# A nanobody against an AraC-type DNA-binding protein

The starting design is a 117-residue nanobody that sits against a largely helical surface of an AraC-type DNA-binding protein from Pedobacter africanus, using CDR2, CDR3 and part of its framework.

Target sequence (possibly a single domain): MENYIPPDWKMMNRLQELIEGNFREKHDLQFYCGALGITIRRLNKVTRFYFKKTLYELLQDRIHKEAVFLLSETTMTAKEICYELGVCDPAHFTRSFTLMEGVTPSEFRNVRRKLINNAVST

Starting nanobody: QVQLQESGGGLVQAGGSLRLSCAASGSIASIDVLGWYRQAPGKQRELVAVIRGTVTAYADSVKGRFTISRDNAKNTVYLQMDSLRPEDTAVYYCNAKKYGFGYYIYWGQGTQVTVSS

Backbone model:
Amino acid sequence: MENYIPPDWKMMNRLQELIEGNFREKHDLQFYCGALGITIRRLNKVTRFYFKKTLYELLQDRIHKEAVFLLSETTMTAKEICYELGVCDPAHFTRSFTLMEGVTPSEFRNVRRKLINNAVST
Amino acid sequence: QVQLQESGGGLVQAGGSLRLSCAASGSIASIDVLGWYRQAPGKQRELVAVIRGTVTAYADSVKGRFTISRDNAKNTVYLQMDSLRPEDTAVYYCNAKKYGFGYYIYWGQGTQVTVSS
């Protein structure tokens, strides 16, 4: 019995919903593959076609977007952000954030808060 | 996919002005955040200026001296740098961020700015 592969568009919508509902707590790629009934190899083929990224990269992107949100909208420390996102190494978080954003979380927060404040202060 | 190319760098005396341009290969109207970063030799990269829509923000070290702007029709983002100081010497990088299901960050190759005393 061959595995069913749903239409690519519907599968990507479902993946996006799964990531949105689970990214804080479910970091194991097998959770997402299992929920979709598809192998990681086949899933990555579809995600690369539509988004130019693997499942891992899309999951890490969603986690990173939440880190950006928390740095911008709260006073949470790097350690607190790590706990919120289920990533338990603040030093690794800081290094990975800096590589992706080009600046440290502290520097990012400082300027990004100004952008938000300027948006509300005409 | 967006490709960014900076231009307008060079040598300028302290107190002078310089305007950097960053030409994009695609429409910048769909980019969520545009920005300028800089990195001096032996230093960590720092965020200089950002623009989202019409709203801007600046690092404290350049506020009041630098102005970021965008021209969507020309697919170009600018950094006007006035009252330049030797400590502004760095390679300046254009950056674009697009949010969606994925998170996409695009960097230019950089342009050198050298401010002589």

Residues are numbered sequentially along each chain, without an antibody scheme. The binder's CDR3 reaches from target Leu15 and Phe51 across to Lys65 and Glu101. CDR2 lies along the target helix carrying Lys114 and Leu115, while the framework covers the target loop at Gly102 and Val103.

All structures and outcomes here come from comparing computed predictions, and none is measured. Each design is made from, and judged against, the best one so far, called the template.

## CDR2 and the base of CDR3

Problem 1. Is predicted binding impaired by V50Y together with I105L?

Solution. Yes, severely. In the template, binder Val50 rests on target Leu115, and binder Ile105 on target Met100. The new design has no reliable pose. Tyrosine may be too bulky for the space beside the helix, or leucine may branch in the wrong place, but the two effects cannot be separated.

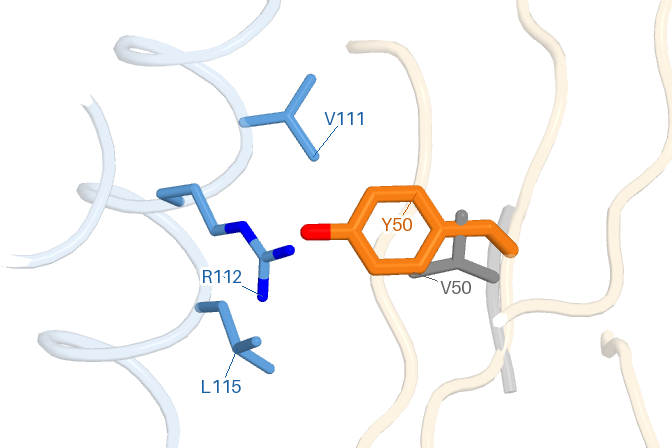
V50Y near target Val111, Arg112 and Leu115, with the old side chain in gray, the new one in orange and target residues in blue. The close-ups each come from a single predicted structure, whose polar contacts are dashed; the text follows the consensus of the predictions, so the two can differ.

## The CDR3 loop

Problem 2. For binding to the target, is G102S an upgrade or a downgrade?

Solution. A large predicted downgrade. Binder Gly102 only grazes target Leu58, Asp61 and Lys65, yet with serine the nanobody cannot be placed with confidence. Glycine fits tight spaces and permits unusual backbone angles, and either property could matter here.

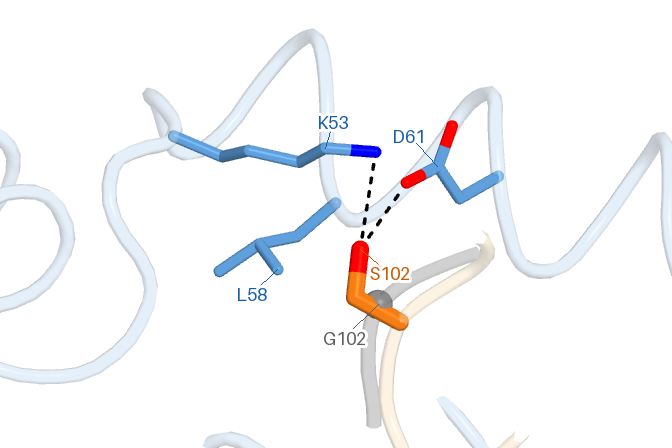
G102S beside target Lys53, Leu58 and Asp61.

Problem 3. True or false: the Y103F design would outperform the template in binding the target.

Solution. False, it is predicted to underperform badly. Binder Tyr103 nestles among target Asp61, His64, Lys65, Met100 and Glu101. Its backbone hydrogen-bonds to target Lys53 and Asp61, and its side chain to Glu101. Phenylalanine lacks only the hydroxyl, yet yields no dependable pose, which suggests that the bond to Glu101 helps anchor the loop.

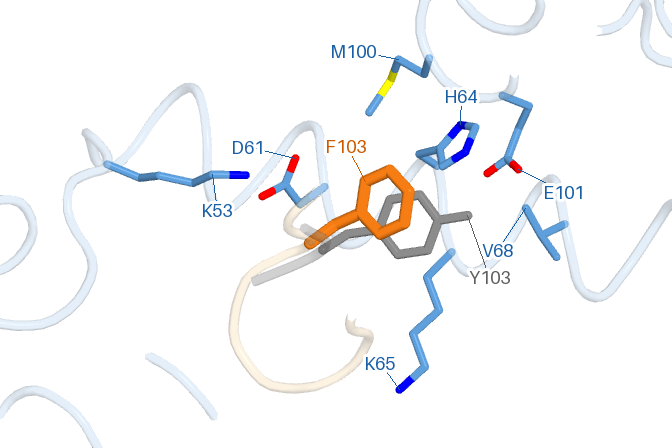
Y103F among target Asp61, His64, Lys65, Met100 and Glu101.

Problem 4. Suppose someone swaps in G102Q. Is that an upgrade for binding?

Solution. No, it is a steep downgrade in the prediction. Glutamine puts a long polar side chain where binder Gly102 skims target Leu58, Asp61 and Lys65, and no convincing complex emerges. As with serine, the loop may lack the room or the backbone freedom to accept it.

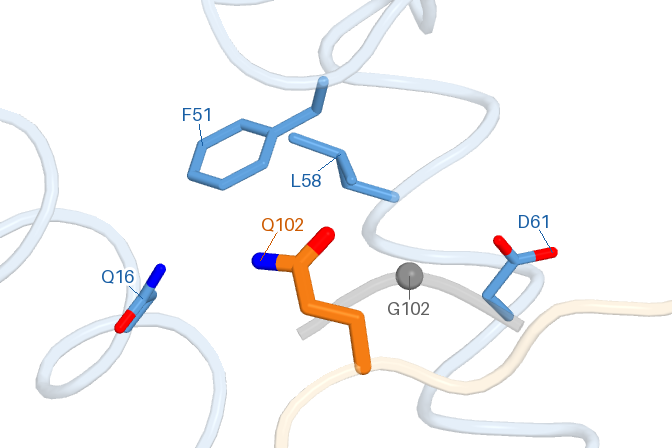
G102Q with target Gln16, Phe51, Leu58 and Asp61.

Problem 5. How does binding shift if the binder takes on Y99I?

Solution. It is predicted to strengthen. Binder Tyr99 hydrogen-bonds to target Arg112, whereas Ile99 leans on target Lys65. Lysine's long hydrocarbon stem makes a good partner for an aliphatic side chain, and that packing may be worth more than a hydrogen bond for which water competes. Y99I joins the template.

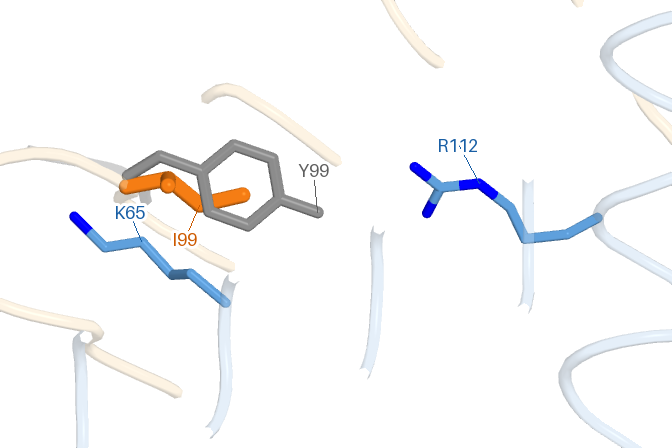
Y99I with target Lys65 and Arg112.

Problem 6. Is binding impaired by Y103K combined with A57H in CDR2?

Solution. Yes, predicted binding suffers greatly. In the template, binder Ala57 fits against target Lys114 and Leu115, and binder Tyr103 both packs on and bonds to target Glu101. The new design finds no trustworthy pose. Lysine could in principle pair with glutamate but offers no flat ring, while histidine may crowd the helix. Either substitution could be responsible.

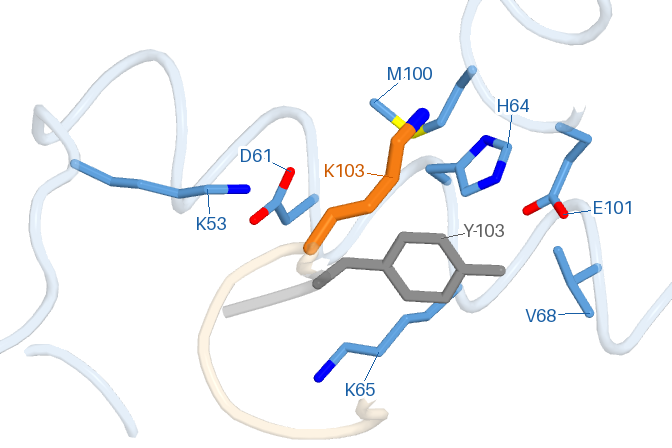
Y103K laid onto the template's pose, among target Asp61, His64, Lys65, Met100 and Glu101.

Problem 7. Is G100V an upgrade or a downgrade for binding?

Solution. A major downgrade, as modelled. The backbone of binder Gly100 hydrogen-bonds to target Lys65, but Val100 makes no lasting contact. The pose shifts, and neighbouring binder Phe101 loses touch with target Leu15. Valine's branched side chain restricts the backbone, so it probably bends the loop away from its earlier shape.

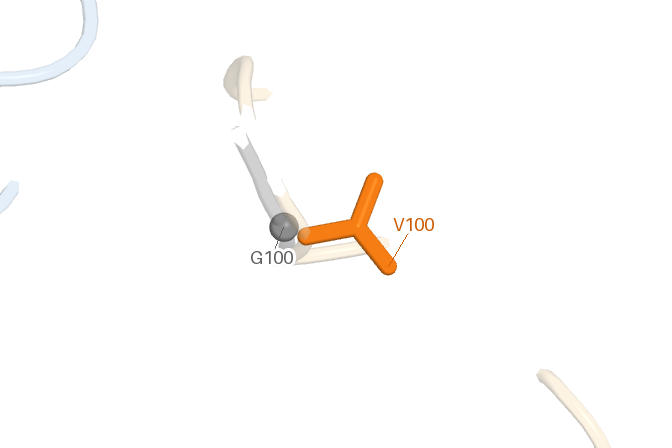
G100V, with no target residue near enough to draw.

## CDR1

Problem 8. True or false: a design with I31M and V33T would bind better than the template.

Solution. True, according to the prediction. Neither binder position touches the target steadily before or after, so contacts do not explain the gain. Methionine is more flexible than isoleucine and threonine more polar than valine, which might influence how the loops settle. Both substitutions are carried forward alongside Y99I, with their separate contributions unknown.

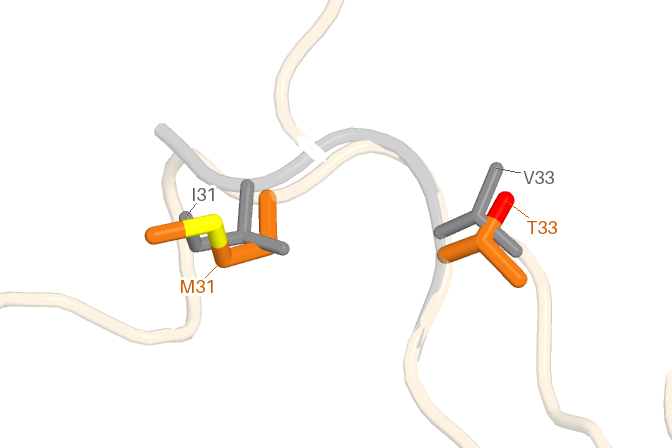
I31M and V33T, with no target residue close enough to show.

## CDR3 and the surface around target Phe51 and Asp61

Problem 9. Suppose F101Q is swapped in. Would that improve binding?

Solution. No, binding is expected to be far worse. Binder Phe101 lies against target Leu15, Gln16, Ile19, Phe51 and Leu58, a mostly hydrophobic patch. With glutamine, the nanobody's placement becomes uncertain. A polar amide is costly to bury among such residues and presumably cannot replace the ring's broad nonpolar surface.

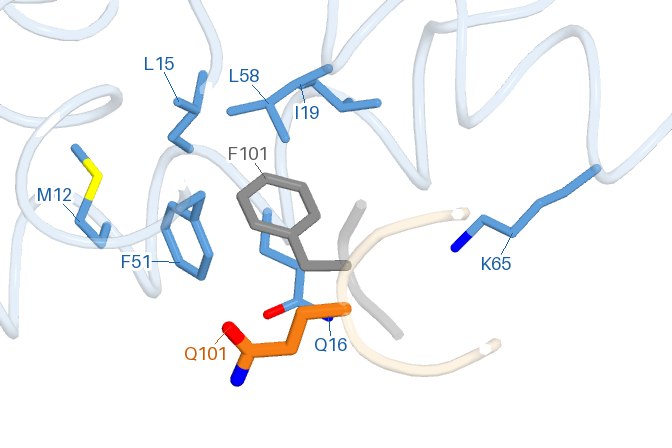
F101Q laid onto the template's pose, near target Leu15, Gln16, Ile19, Phe51 and Leu58.

Problem 10. How does binding shift with G102Q, now that the template carries I31M, V33T and Y99I?

Solution. It is again predicted to weaken sharply, but this time there is a pose to inspect. Binder Gly102 brushes target Leu58 and Asp61, whereas Gln102 presses on target Phe51. Meanwhile, binder Phe101 loses its packing with target Leu15, Ile19 and Leu58. The added side chain appears to gain its contact by prying its neighbour off the hydrophobic patch.

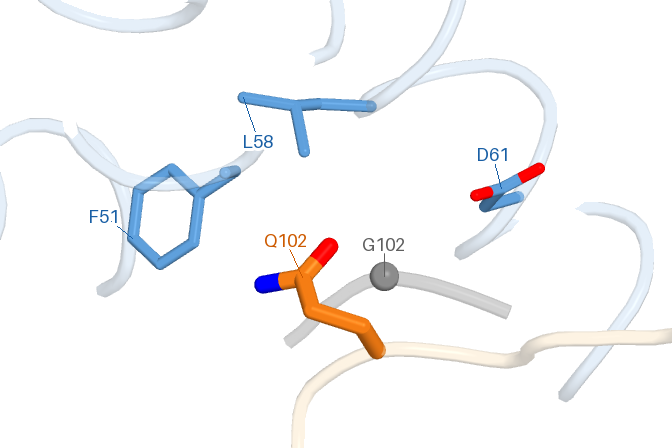
G102Q beside target Phe51, Leu58 and Asp61.

Problem 11. Is binding impaired by F101Y plus G102V?

Solution. Yes, heavily so in the prediction. Binder Tyr101 keeps target Gln16 and Phe51 but gives up Leu15, Ile19 and Leu58. Binder Val102 now lies against target Phe51, Lys53 and Leu58. Backbone hydrogen bonds from binder Leu47 to target Glu107 and from binder Tyr103 to target Asp61 also disappear. The hydroxyl may suit the oily patch poorly, but replacing Gly102 is damaging in other designs, so tyrosine's own effect is unclear.

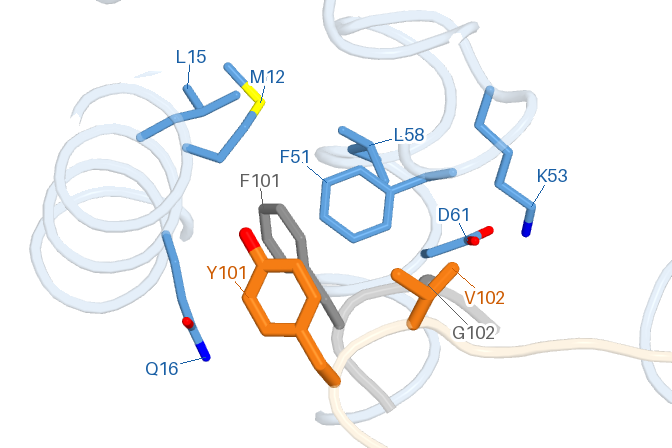
F101Y and G102V with target Leu15, Gln16, Phe51, Lys53 and Leu58.

Problem 12. Is the pairing of K97R and Y103R an upgrade or a downgrade?

Solution. A large downgrade in computed binding. In the template, target Glu101 takes both a salt bridge from binder Lys97 and a hydrogen bond from binder Tyr103. Arginines complement its charge, yet the design has no well-defined pose. Losing the tyrosine could be enough to account for this, leaving the effect of K97R unresolved.

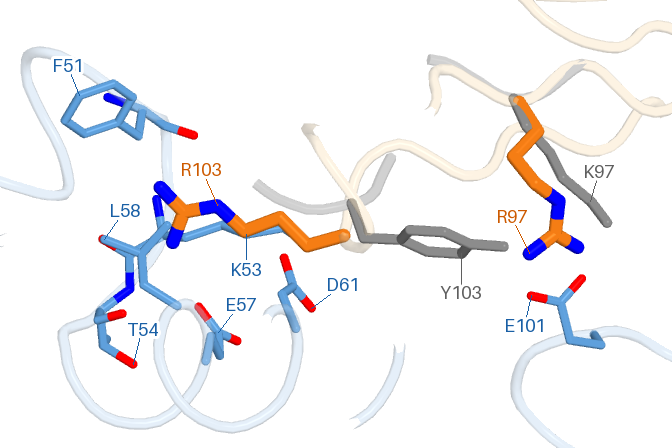
K97R and Y103R laid onto the template's pose, with target Lys53, Glu57, Asp61 and Glu101.

## Around the target's charged side chains

Problem 13. True or false: the A59L design would outperform the template.

Solution. False, the two are predicted to roughly tie. Binder Ala59 in CDR2 makes only glancing contact with target Lys114, and leucine does the same. The larger side chain seems to find nothing further to pack against, and the template keeps alanine.

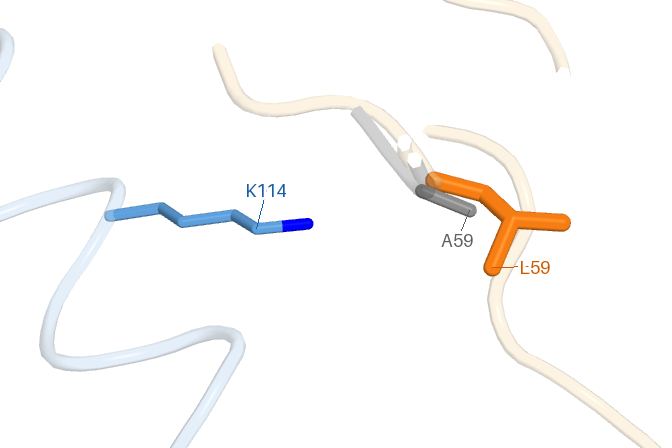
A59L beside target Lys114.

Problem 14. Suppose someone introduces Y103N. Is that an upgrade for binding?

Solution. No, the modelled downgrade is large. Binder Asn103 retains the backbone hydrogen bonds to target Lys53 and Asp61, still touches Asp61 and adds a bond to its backbone. However, it no longer reaches target His64, Lys65, Met100 or Glu101. Backbone bonds from binder Leu47 to target Glu107 and from binder Gly100 to target Lys65 are lost too. Asparagine appears too short to span the site as tyrosine does.

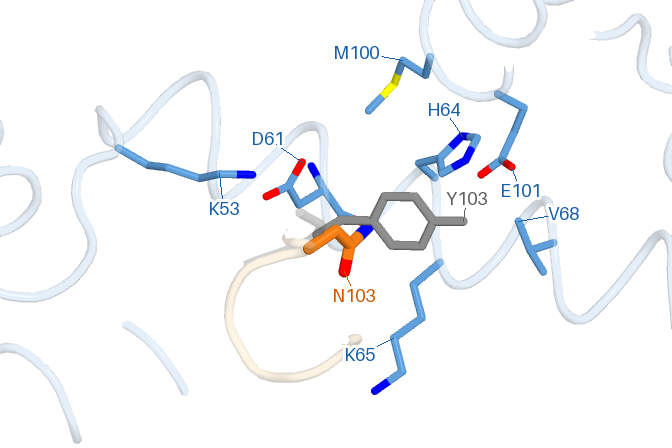
Y103N among target Lys53, Asp61, His64, Lys65, Met100 and Glu101.

Problem 15. How does binding shift if CDR2 takes on R52E?

Solution. It is expected to strengthen. Binder Arg52 holds a positive charge close to target Arg112. Glu52 instead forms a salt bridge with that arginine and rests against target Leu115. Turning repulsion into attraction is the likely source of the gain, and R52E joins the template.

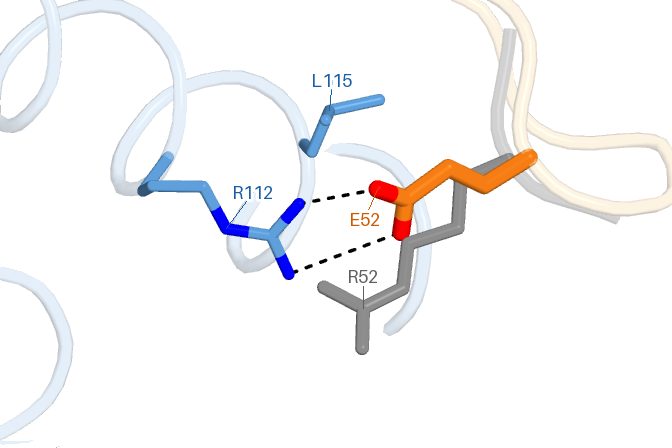
R52E with target Arg112 and Leu115.

Problem 16. Is binding impaired by T56V together with K97A?

Solution. Yes, it is predicted to be weaker. Binder Val56 preserves threonine's hydrogen bond to target Asn118, which is made through the backbone. Binder Ala97 loses lysine's salt bridge to target Glu101 and has no steady contact in its place. The missing charge pair is the likelier cause, although neither substitution is tested alone. Neither is kept.

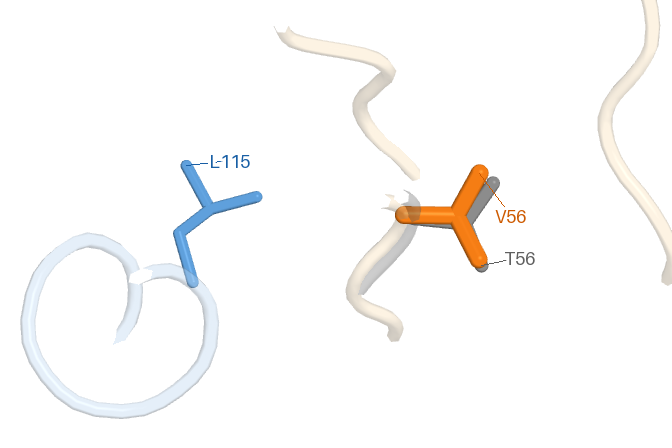
T56V near target Leu115.

## The whole interface

The best design carries I31M, V33T, R52E and Y99I. It has a confidently modelled interface and is predicted to bind far better than the starting nanobody.

Final sequence: QVQLQESGGGLVQAGGSLRLSCAASGSIASMDTLGWYRQAPGKQRELVAVIEGTVTAYADSVKGRFTISRDNAKNTVYLQMDSLRPEDTAVYYCNAKKIGFGYYIYWGQGTQVTVSS

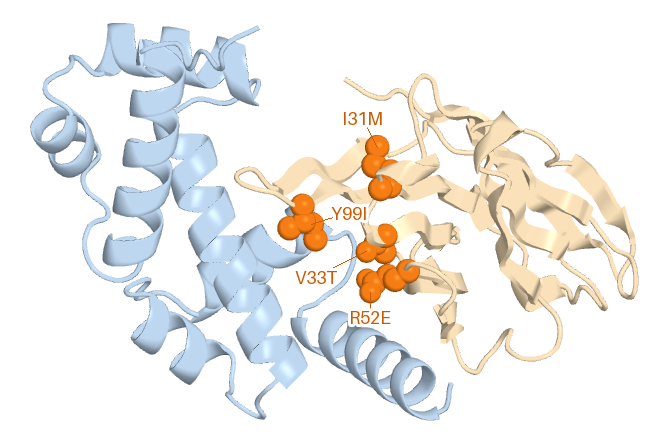
The final complex, with the target in pale blue, the binder in pale orange and the side chains changed by I31M, V33T, R52E and Y99I as orange spheres.

The predictions favor a CDR3 built around two aromatic residues. Binder Phe101 supplies a nonpolar ring for the target patch of Leu15, Ile19, Phe51 and Leu58. Binder Tyr103 supplies both a ring for packing and a hydroxyl for target Glu101. Glycines at binder positions 100 and 102 appear to let those rings seat, and aliphatic Ile99 is preferred to tyrosine beside target Lys65.

Around this core, the predictions favor complementary charges: binder Glu52 opposite target Arg112 and, probably, binder Lys97 opposite target Glu101. Small nonpolar binder residues Val50, Val55 and Ala57 cover target Leu115, and binder Asp60 pairs with target Lys114, though none is tested individually. Binder Met31 and Thr33 are favored as a pair despite making no steady contact.

The changes to avoid, on these predictions, are adding side chains at binder positions 100 or 102, making position 101 polar, replacing Tyr103 even with phenylalanine, and placing a positive charge at position 52 next to target Arg112.